Engineer: The target is an FeS cluster biogenesis domain-containing protein from Bacillaceae: MHLTITPEAKVLLDRLNTDNNHYLVLWYDTEGCGCGVNGIPTIRFTNEKDPLDIKVENEVYPILIHKQQATFFAEDMKLDVKGEMFRLSSPEGILNPFISAQSVCVV

The starting binder is a nanobody: QLQLVESGGGLVQAGGSLRLSCTASGSTSYEGWFRQGPGKEREFVAYIVVSNGNTYYADSVKGRFTISRDNAKNTLYLQMNSLKSEDTAVYYCAAVDADDEDILVWGKGTRVTVSS

This is the structural model for those sequences.
Amino acid sequence: MHLTITPEAKVLLDRLNTDNNHYLVLWYDTEGCGCGVNGIPTIRFTNEKDPLDIKVENEVYPILIHKQQATFFAEDMKLDVKGEMFRLSSPEGILNPFISAQSVCVV
Amino acid sequence: QLQLVESGGGLVQAGGSLRLSCTASGSTSYEGWFRQGPGKEREFVAYIVVSNGNTYYADSVKGRFTISRDNAKNTLYLQMNSLKSEDTAVYYCAAVDADDEDILVWGKGTRVTVSS
């Protein structure tokens, strides 16, 4: 599993990481939904590593995903910036076109 | 170039309702609502996938807000019910251009004020 982070996305991540978090985590957000079908794939900062987290390969950040959530993502992904927001995409299509800076910083 | 125009903002009492509209000048593949409250960062509210109608909501608005669109009018809606003072913000629509998905455009915003 691999995530390409564009230079623009790295600049924005560095600006947002004011608390010196060690990891990014790929997160399938089902909070408040109560079902897994309508969750939102996103990213978040964290300092905590879960024993079931697996590494997502990339060159710029330590990136984690919980093993049980990996099925909601793709084997190859890109994180870039469009319209001052992050976009998470794969070769098969856009996974999340609208990741706000606020959602990345929520612990 | 794709352009978005919001309308429907205003002053409303807590517990009240408003409907926001956003009309697009061209074809879109994804359309969303965002808001920026006083002294806060712009935050996600909801988005819709144009091709299949799937919708996604921020936790803070689930059960109170409904995103929808009228395909014939190329217009996105946000129905806001059970409004709270915390919903006070400038509301923006955003869209991904269907012909070039590297292009994301923002509307200019419409102000919503919820009084207690």

Where do they meet?

Analyst: All the structures and binding effects here are predictions, not measurements. Numbering is sequential along each chain, without an antibody scheme. The site includes the target's strand residues Lys82, Met85, Arg87 and Ile94, its loop residues Pro97 and Phe98, and loop positions from Glu31 to Ile40.

Engineer: Do binder edits Ala94 to Val and Asp102 to Thr together improve or spoil binding?

Analyst: They seem to do neither in the predictions. Val94 gains contact with target Phe98, while Thr102 loses the salt bridge to target Arg87. The effects may cancel. The starting design remains the current lead.

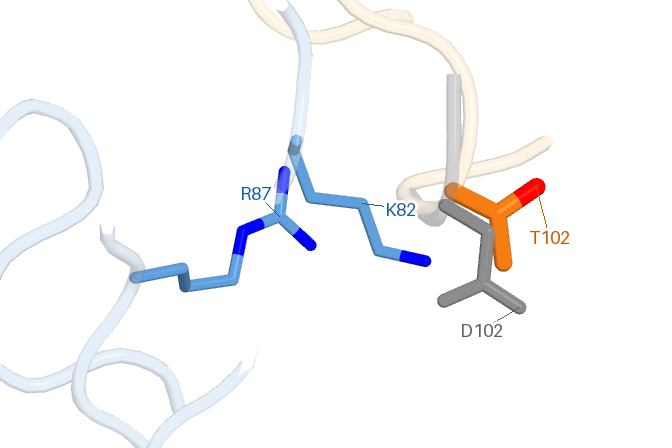
Asp102 to Thr beside target Lys82 and Arg87, with the old side chain gray, the new one orange and target residues blue. In every panel, a dashed line is a polar contact in that particular model; the text follows the consensus of the predictions, so the two can differ.

Engineer: Does binder Glu31 to Arg improve binding, or is it a liability?

Analyst: It's a predicted liability. Either side chain only grazes target Phe98, so the contacts don't explain why.

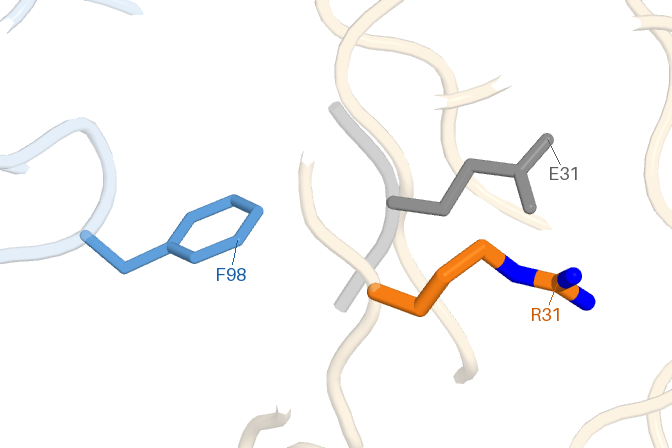
Binder Glu31 to Arg, with target Phe98.

Engineer: Is Leu104 to Asn bad news for binding?

Analyst: Yes, predicted binding falls. Leucine rests against target Lys82, Met85 and Phe98. Asparagine instead hydrogen-bonds to target Arg87, which loses its salt bridge to binder Asp102. That polar contact seems a poor trade for nonpolar packing.

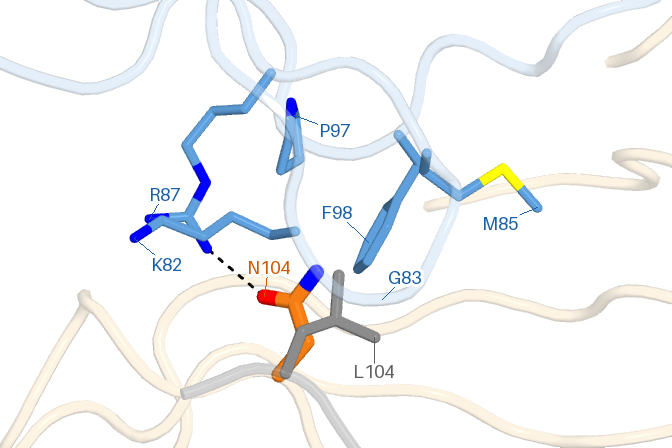
Leu104 to Asn, with target Lys82, Met85, Arg87 and Phe98.

Engineer: Tell me if Asp102 to Tyr compromises binding.

Analyst: Yes, predicted binding suffers badly. Aspartate touches target Lys82 and pairs with target Arg87. A bulky, uncharged ring may suit that positive patch poorly, but the variant can't be placed reliably.

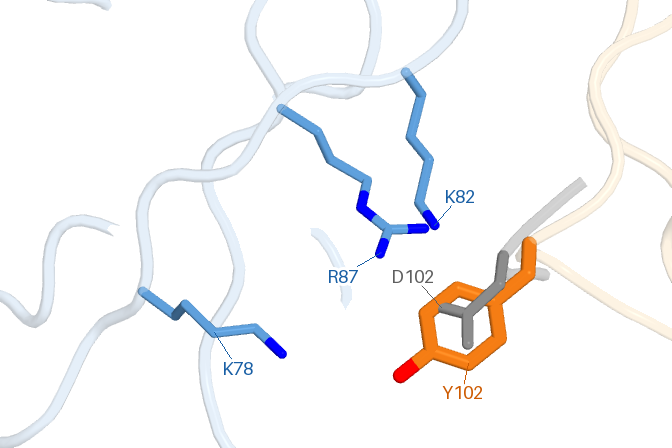
Asp102 to Tyr, with target Lys78, Lys82 and Arg87.

Engineer: Does Tyr47 to Ser with Ala94 to Ile outperform the current lead?

Analyst: It does in the predictions, and both edits carry forward. Binder Ile94 presses on target Phe98, which alanine hardly reaches. Ser47 keeps tyrosine's contact with that ring but gives up target Pro97. The binder shifts, bringing its Phe44 against target Val37 and its Asp59 into a hydrogen bond with the backbone of target Gly34. Neither edit can take sole credit.

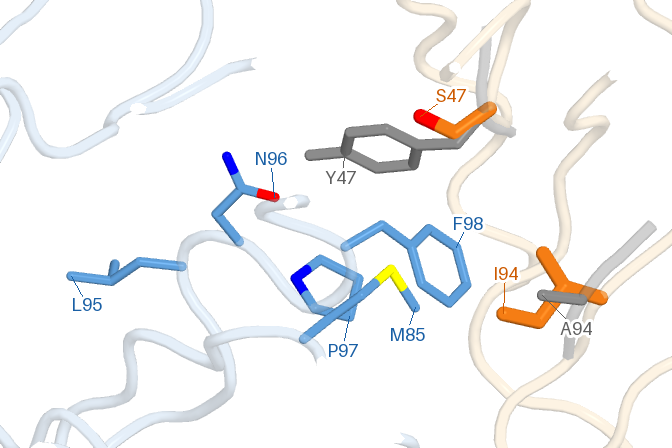
Tyr47 to Ser and Ala94 to Ile, with target Met85, Pro97 and Phe98.

Engineer: Does Ser47 to Ala with Leu104 to Ile improve or spoil binding?

Analyst: It spoils predicted binding severely. Ala47 nearly loses target Phe98, and Ile104 loses target Met85. Thinner packing may be responsible, through either edit or both.

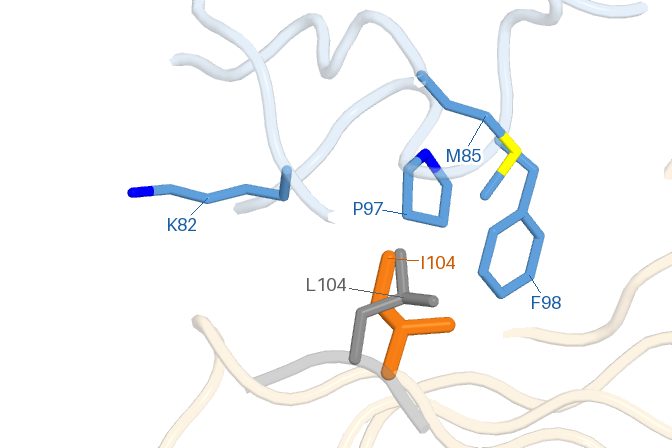
Leu104 to Ile, with target Lys82, Met85 and Phe98.

Engineer: Is Tyr30 to Asp an improvement or a liability?

Analyst: A major predicted liability. Tyrosine covers target Ile94, Pro97 and Phe98, a nonpolar surface that probably disfavors a short, charged side chain. No dependable arrangement emerges for the variant.

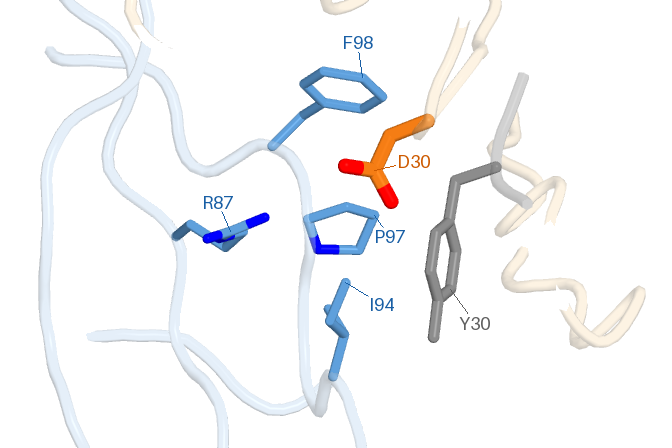
Tyr30 to Asp, with target Ile94, Pro97 and Phe98.

Engineer: Is Val96 to Phe with Glu101 to Trp bad news?

Analyst: Yes, very bad for predicted binding. Val96 sits against target Phe98, while Glu101 touches target Ile94 and hydrogen-bonds through its backbone to target Arg87. Crowding or the lost charge could matter, but the new contacts are uncertain.

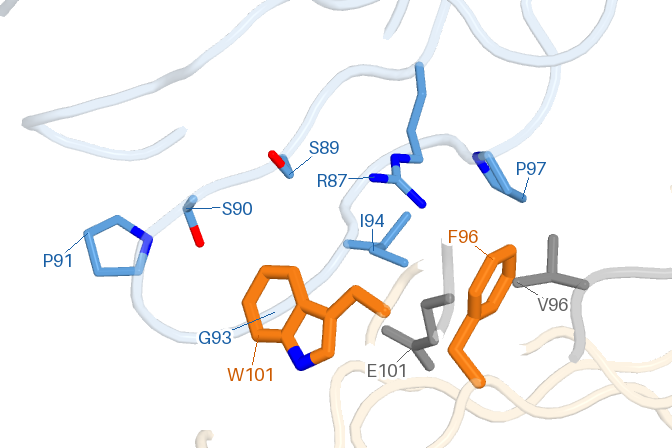
Val96 to Phe and Glu101 to Trp, with target Arg87, Ile94 and Pro97.

Engineer: Tell me if Tyr56 to Trp compromises binding.

Analyst: Yes, modelled binding weakens. Both rings lie against target Gly39 and Ile40. Binder Lys62 regains a hydrogen bond to the backbone of target Glu31, but binder Phe44 and Asp59 lose contacts with target Val37, Gly32 and Gly34, so the cost may be indirect.

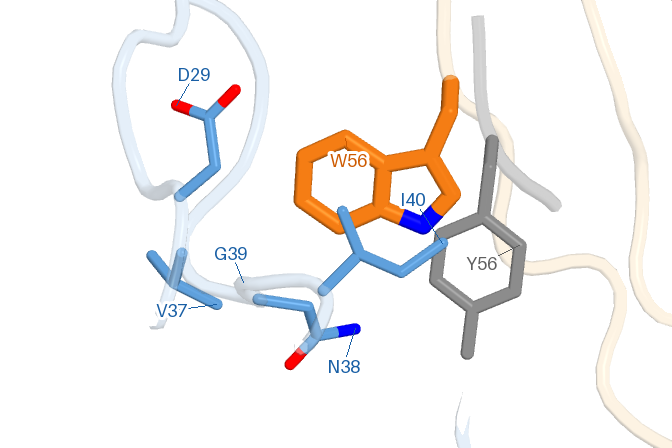
Tyr56 to Trp, with target Val37, Gly39 and Ile40.

Engineer: Does binder Gly32 to Phe outperform the current lead?

Analyst: No, it's predicted to underperform by a wide margin. Glycine just brushes target Phe98, and there may be no room for a ring. Without a trustworthy placement, that remains a guess.

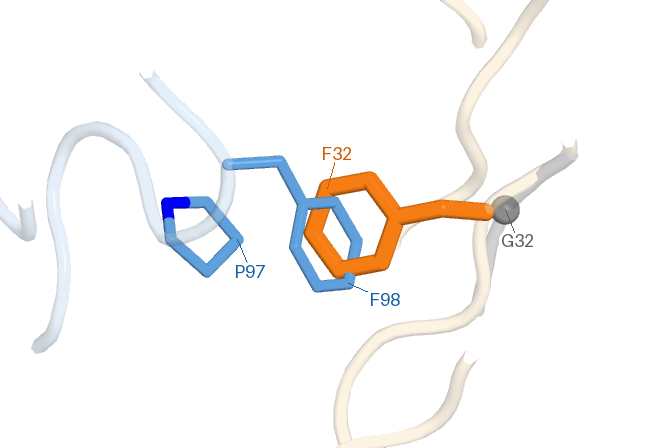
Binder Gly32 to Phe laid onto the earlier design's pose, with target Pro97 and Phe98.

Engineer: Does Glu101 to Arg tend to improve or spoil binding?

Analyst: It's expected to spoil it badly. The backbone hydrogen bond to target Arg87 and the contact with target Ile94 survive, but two positive side chains now sit close together and the binder shifts. Charge reversal is a plausible cause.

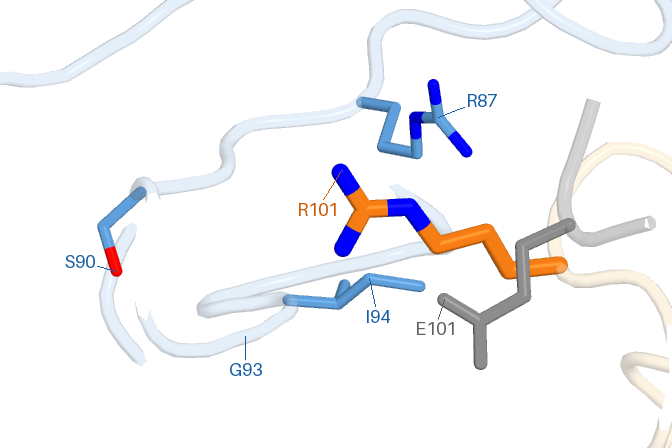
Glu101 to Arg, with target Arg87 and Ile94.

Engineer: Does Ser47 to Ile improve binding, or is it a liability?

Analyst: It's a computed liability. Isoleucine reaches target Pro97 as well as Phe98, but binder Asp59 lets go of target Gly32 and Gly34. More local contact may come at the expense of fit elsewhere.

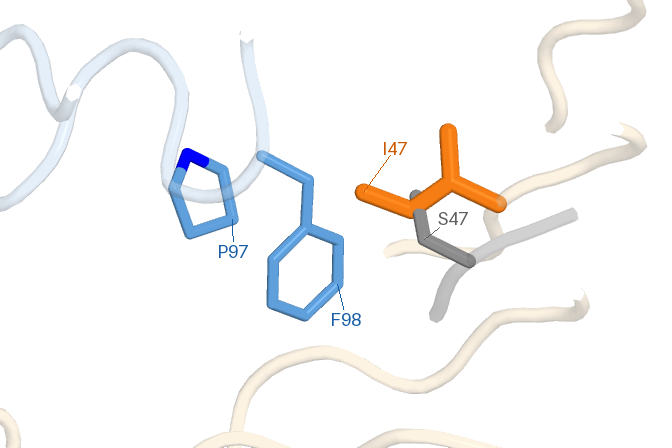
Ser47 to Ile, with target Pro97 and Phe98.

Engineer: Is Tyr30 to Ile with Asp102 to Asn bad news?

Analyst: Yes, predicted binding drops steeply. Ile30 loses target Ile94, Asn102 forfeits the current lead's salt bridges to target Lys82 and Arg87, and the binder moves. The two edits' shares can't be separated.

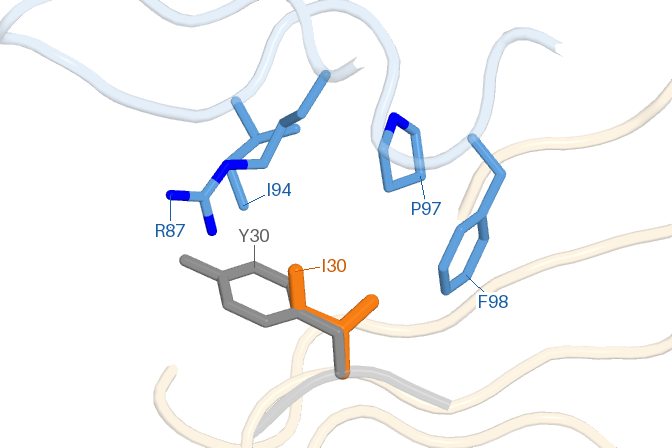
Tyr30 to Ile, with the old binder laid onto the new pose beside target Ile94, Pro97 and Phe98.

Engineer: Tell me if binder Ile94 to Ala with Leu104 to Asn compromises binding.

Analyst: Yes, heavily, according to the predictions. Both original side chains lean on target Phe98, so the pair probably strips away nonpolar packing. How the variant sits is unclear.

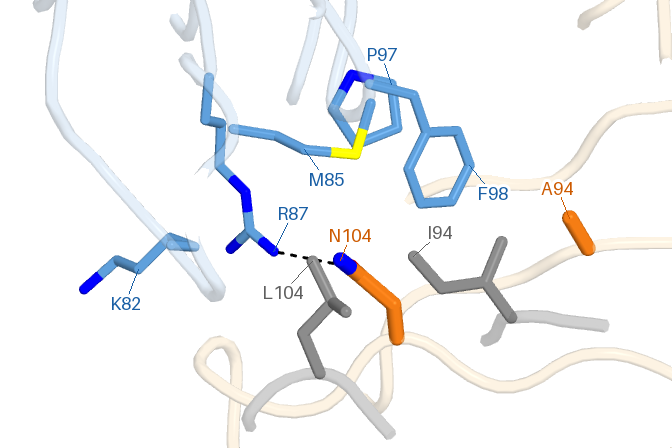
Binder Ile94 to Ala and Leu104 to Asn, with target Lys82, Met85 and Phe98.

Engineer: Do binder edits Tyr30 to Leu and Ile94 to Val together outperform the current lead?

Analyst: No, computed binding falls far short. Two side chains touching target Phe98 shrink, which may loosen the fit, though there is no reliable structure to confirm it.

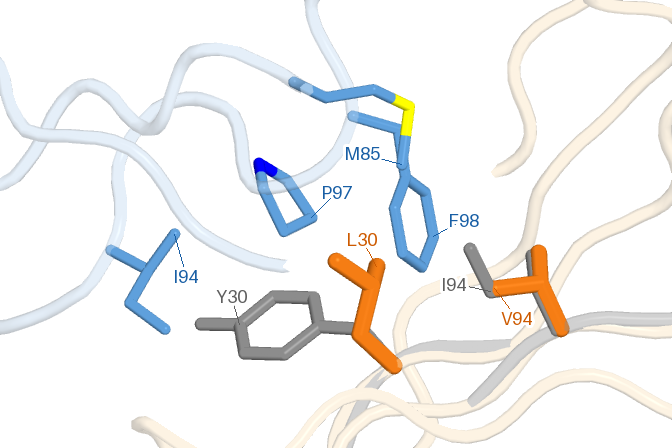
Binder Tyr30 to Leu and Ile94 to Val laid onto the earlier design's pose, with target Ile94, Pro97 and Phe98.

Engineer: Does Glu101 to Gln improve or spoil binding?

Analyst: It spoils predicted binding sharply. The backbone bond to target Arg87 and the contact with target Ile94 persist, although binder Phe44 and Asp59 lose contacts. Glutamine is similar in size but neutral, so this and the Glu101 to Arg trial suggest that the negative charge itself matters.

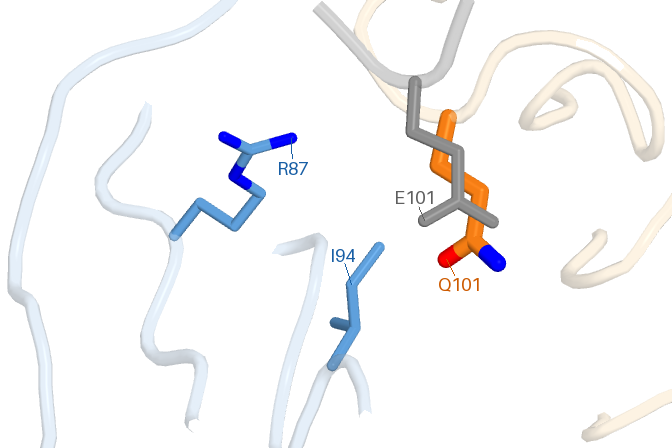
Glu101 to Gln, with target Arg87 and Ile94.

Engineer: Is Leu104 to Tyr an improvement or a liability?

Analyst: It improves predicted binding and joins the current lead. Tyrosine keeps leucine's contacts with target Lys82, Met85 and Phe98, adds target Gly83 and Pro97, and hydrogen-bonds to that proline's backbone. Binder Phe44 also reaches target Phe98. Unlike asparagine, tyrosine seems to supply a polar bond without sacrificing packing.

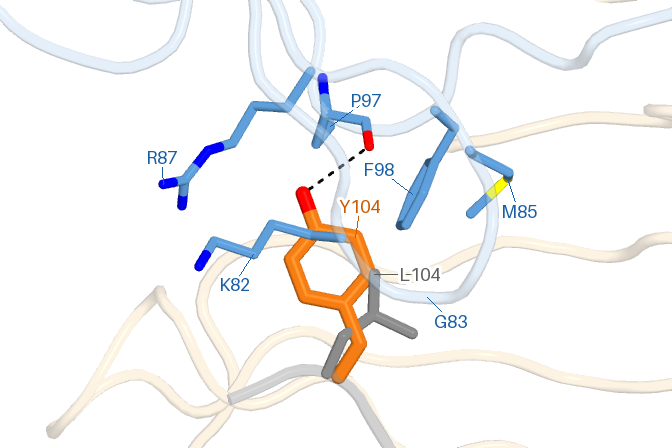
Leu104 to Tyr, with target Lys82, Gly83, Met85, Pro97 and Phe98.

Engineer: Which design is best overall?

Analyst: The one carrying Tyr47 to Ser, Ala94 to Ile and Leu104 to Tyr: QLQLVESGGGLVQAGGSLRLSCTASGSTSYEGWFRQGPGKEREFVASIVVSNGNTYYADSVKGRFTISRDNAKNTLYLQMNSLKSEDTAVYYCIAVDADDEDIYVWGKGTRVTVSS

Its predicted binding is far better than the starting design's, with moderate confidence in the interface.

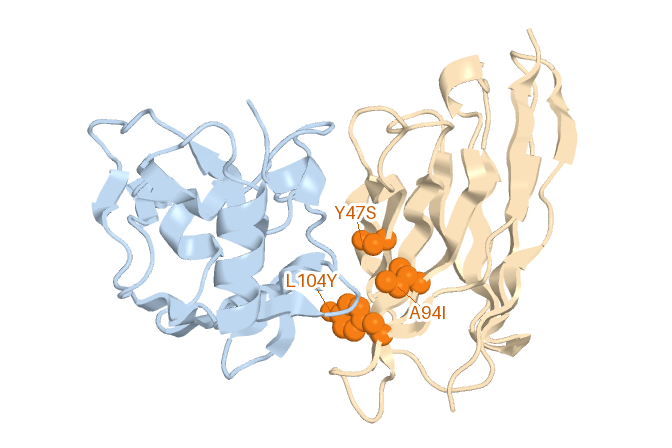
The final complex, with the target pale blue, the binder pale orange and side chains that differ from the start as orange spheres.

Engineer: What does this target want from a binder?

Analyst: The predictions favor close, largely nonpolar packing around target Phe98, Met85 and Pro97. On the binder, that means tyrosines at 30 and 104, and Ile94 paired with Ser47, supported by Phe34, Phe44, Val96 and Trp106. They also favor acidic binder residues at 101 and 102, near target Arg87 and Lys82, with clearer evidence for Glu101.

They disfavor short polar replacements at binder positions 30 and 104, arginine at 31, loss of the charge at 101, and the bulkier replacements tried for Gly32, Ser47, Tyr56 and Asp102. Added size appears to pay where it extends the packing while preserving most existing contacts.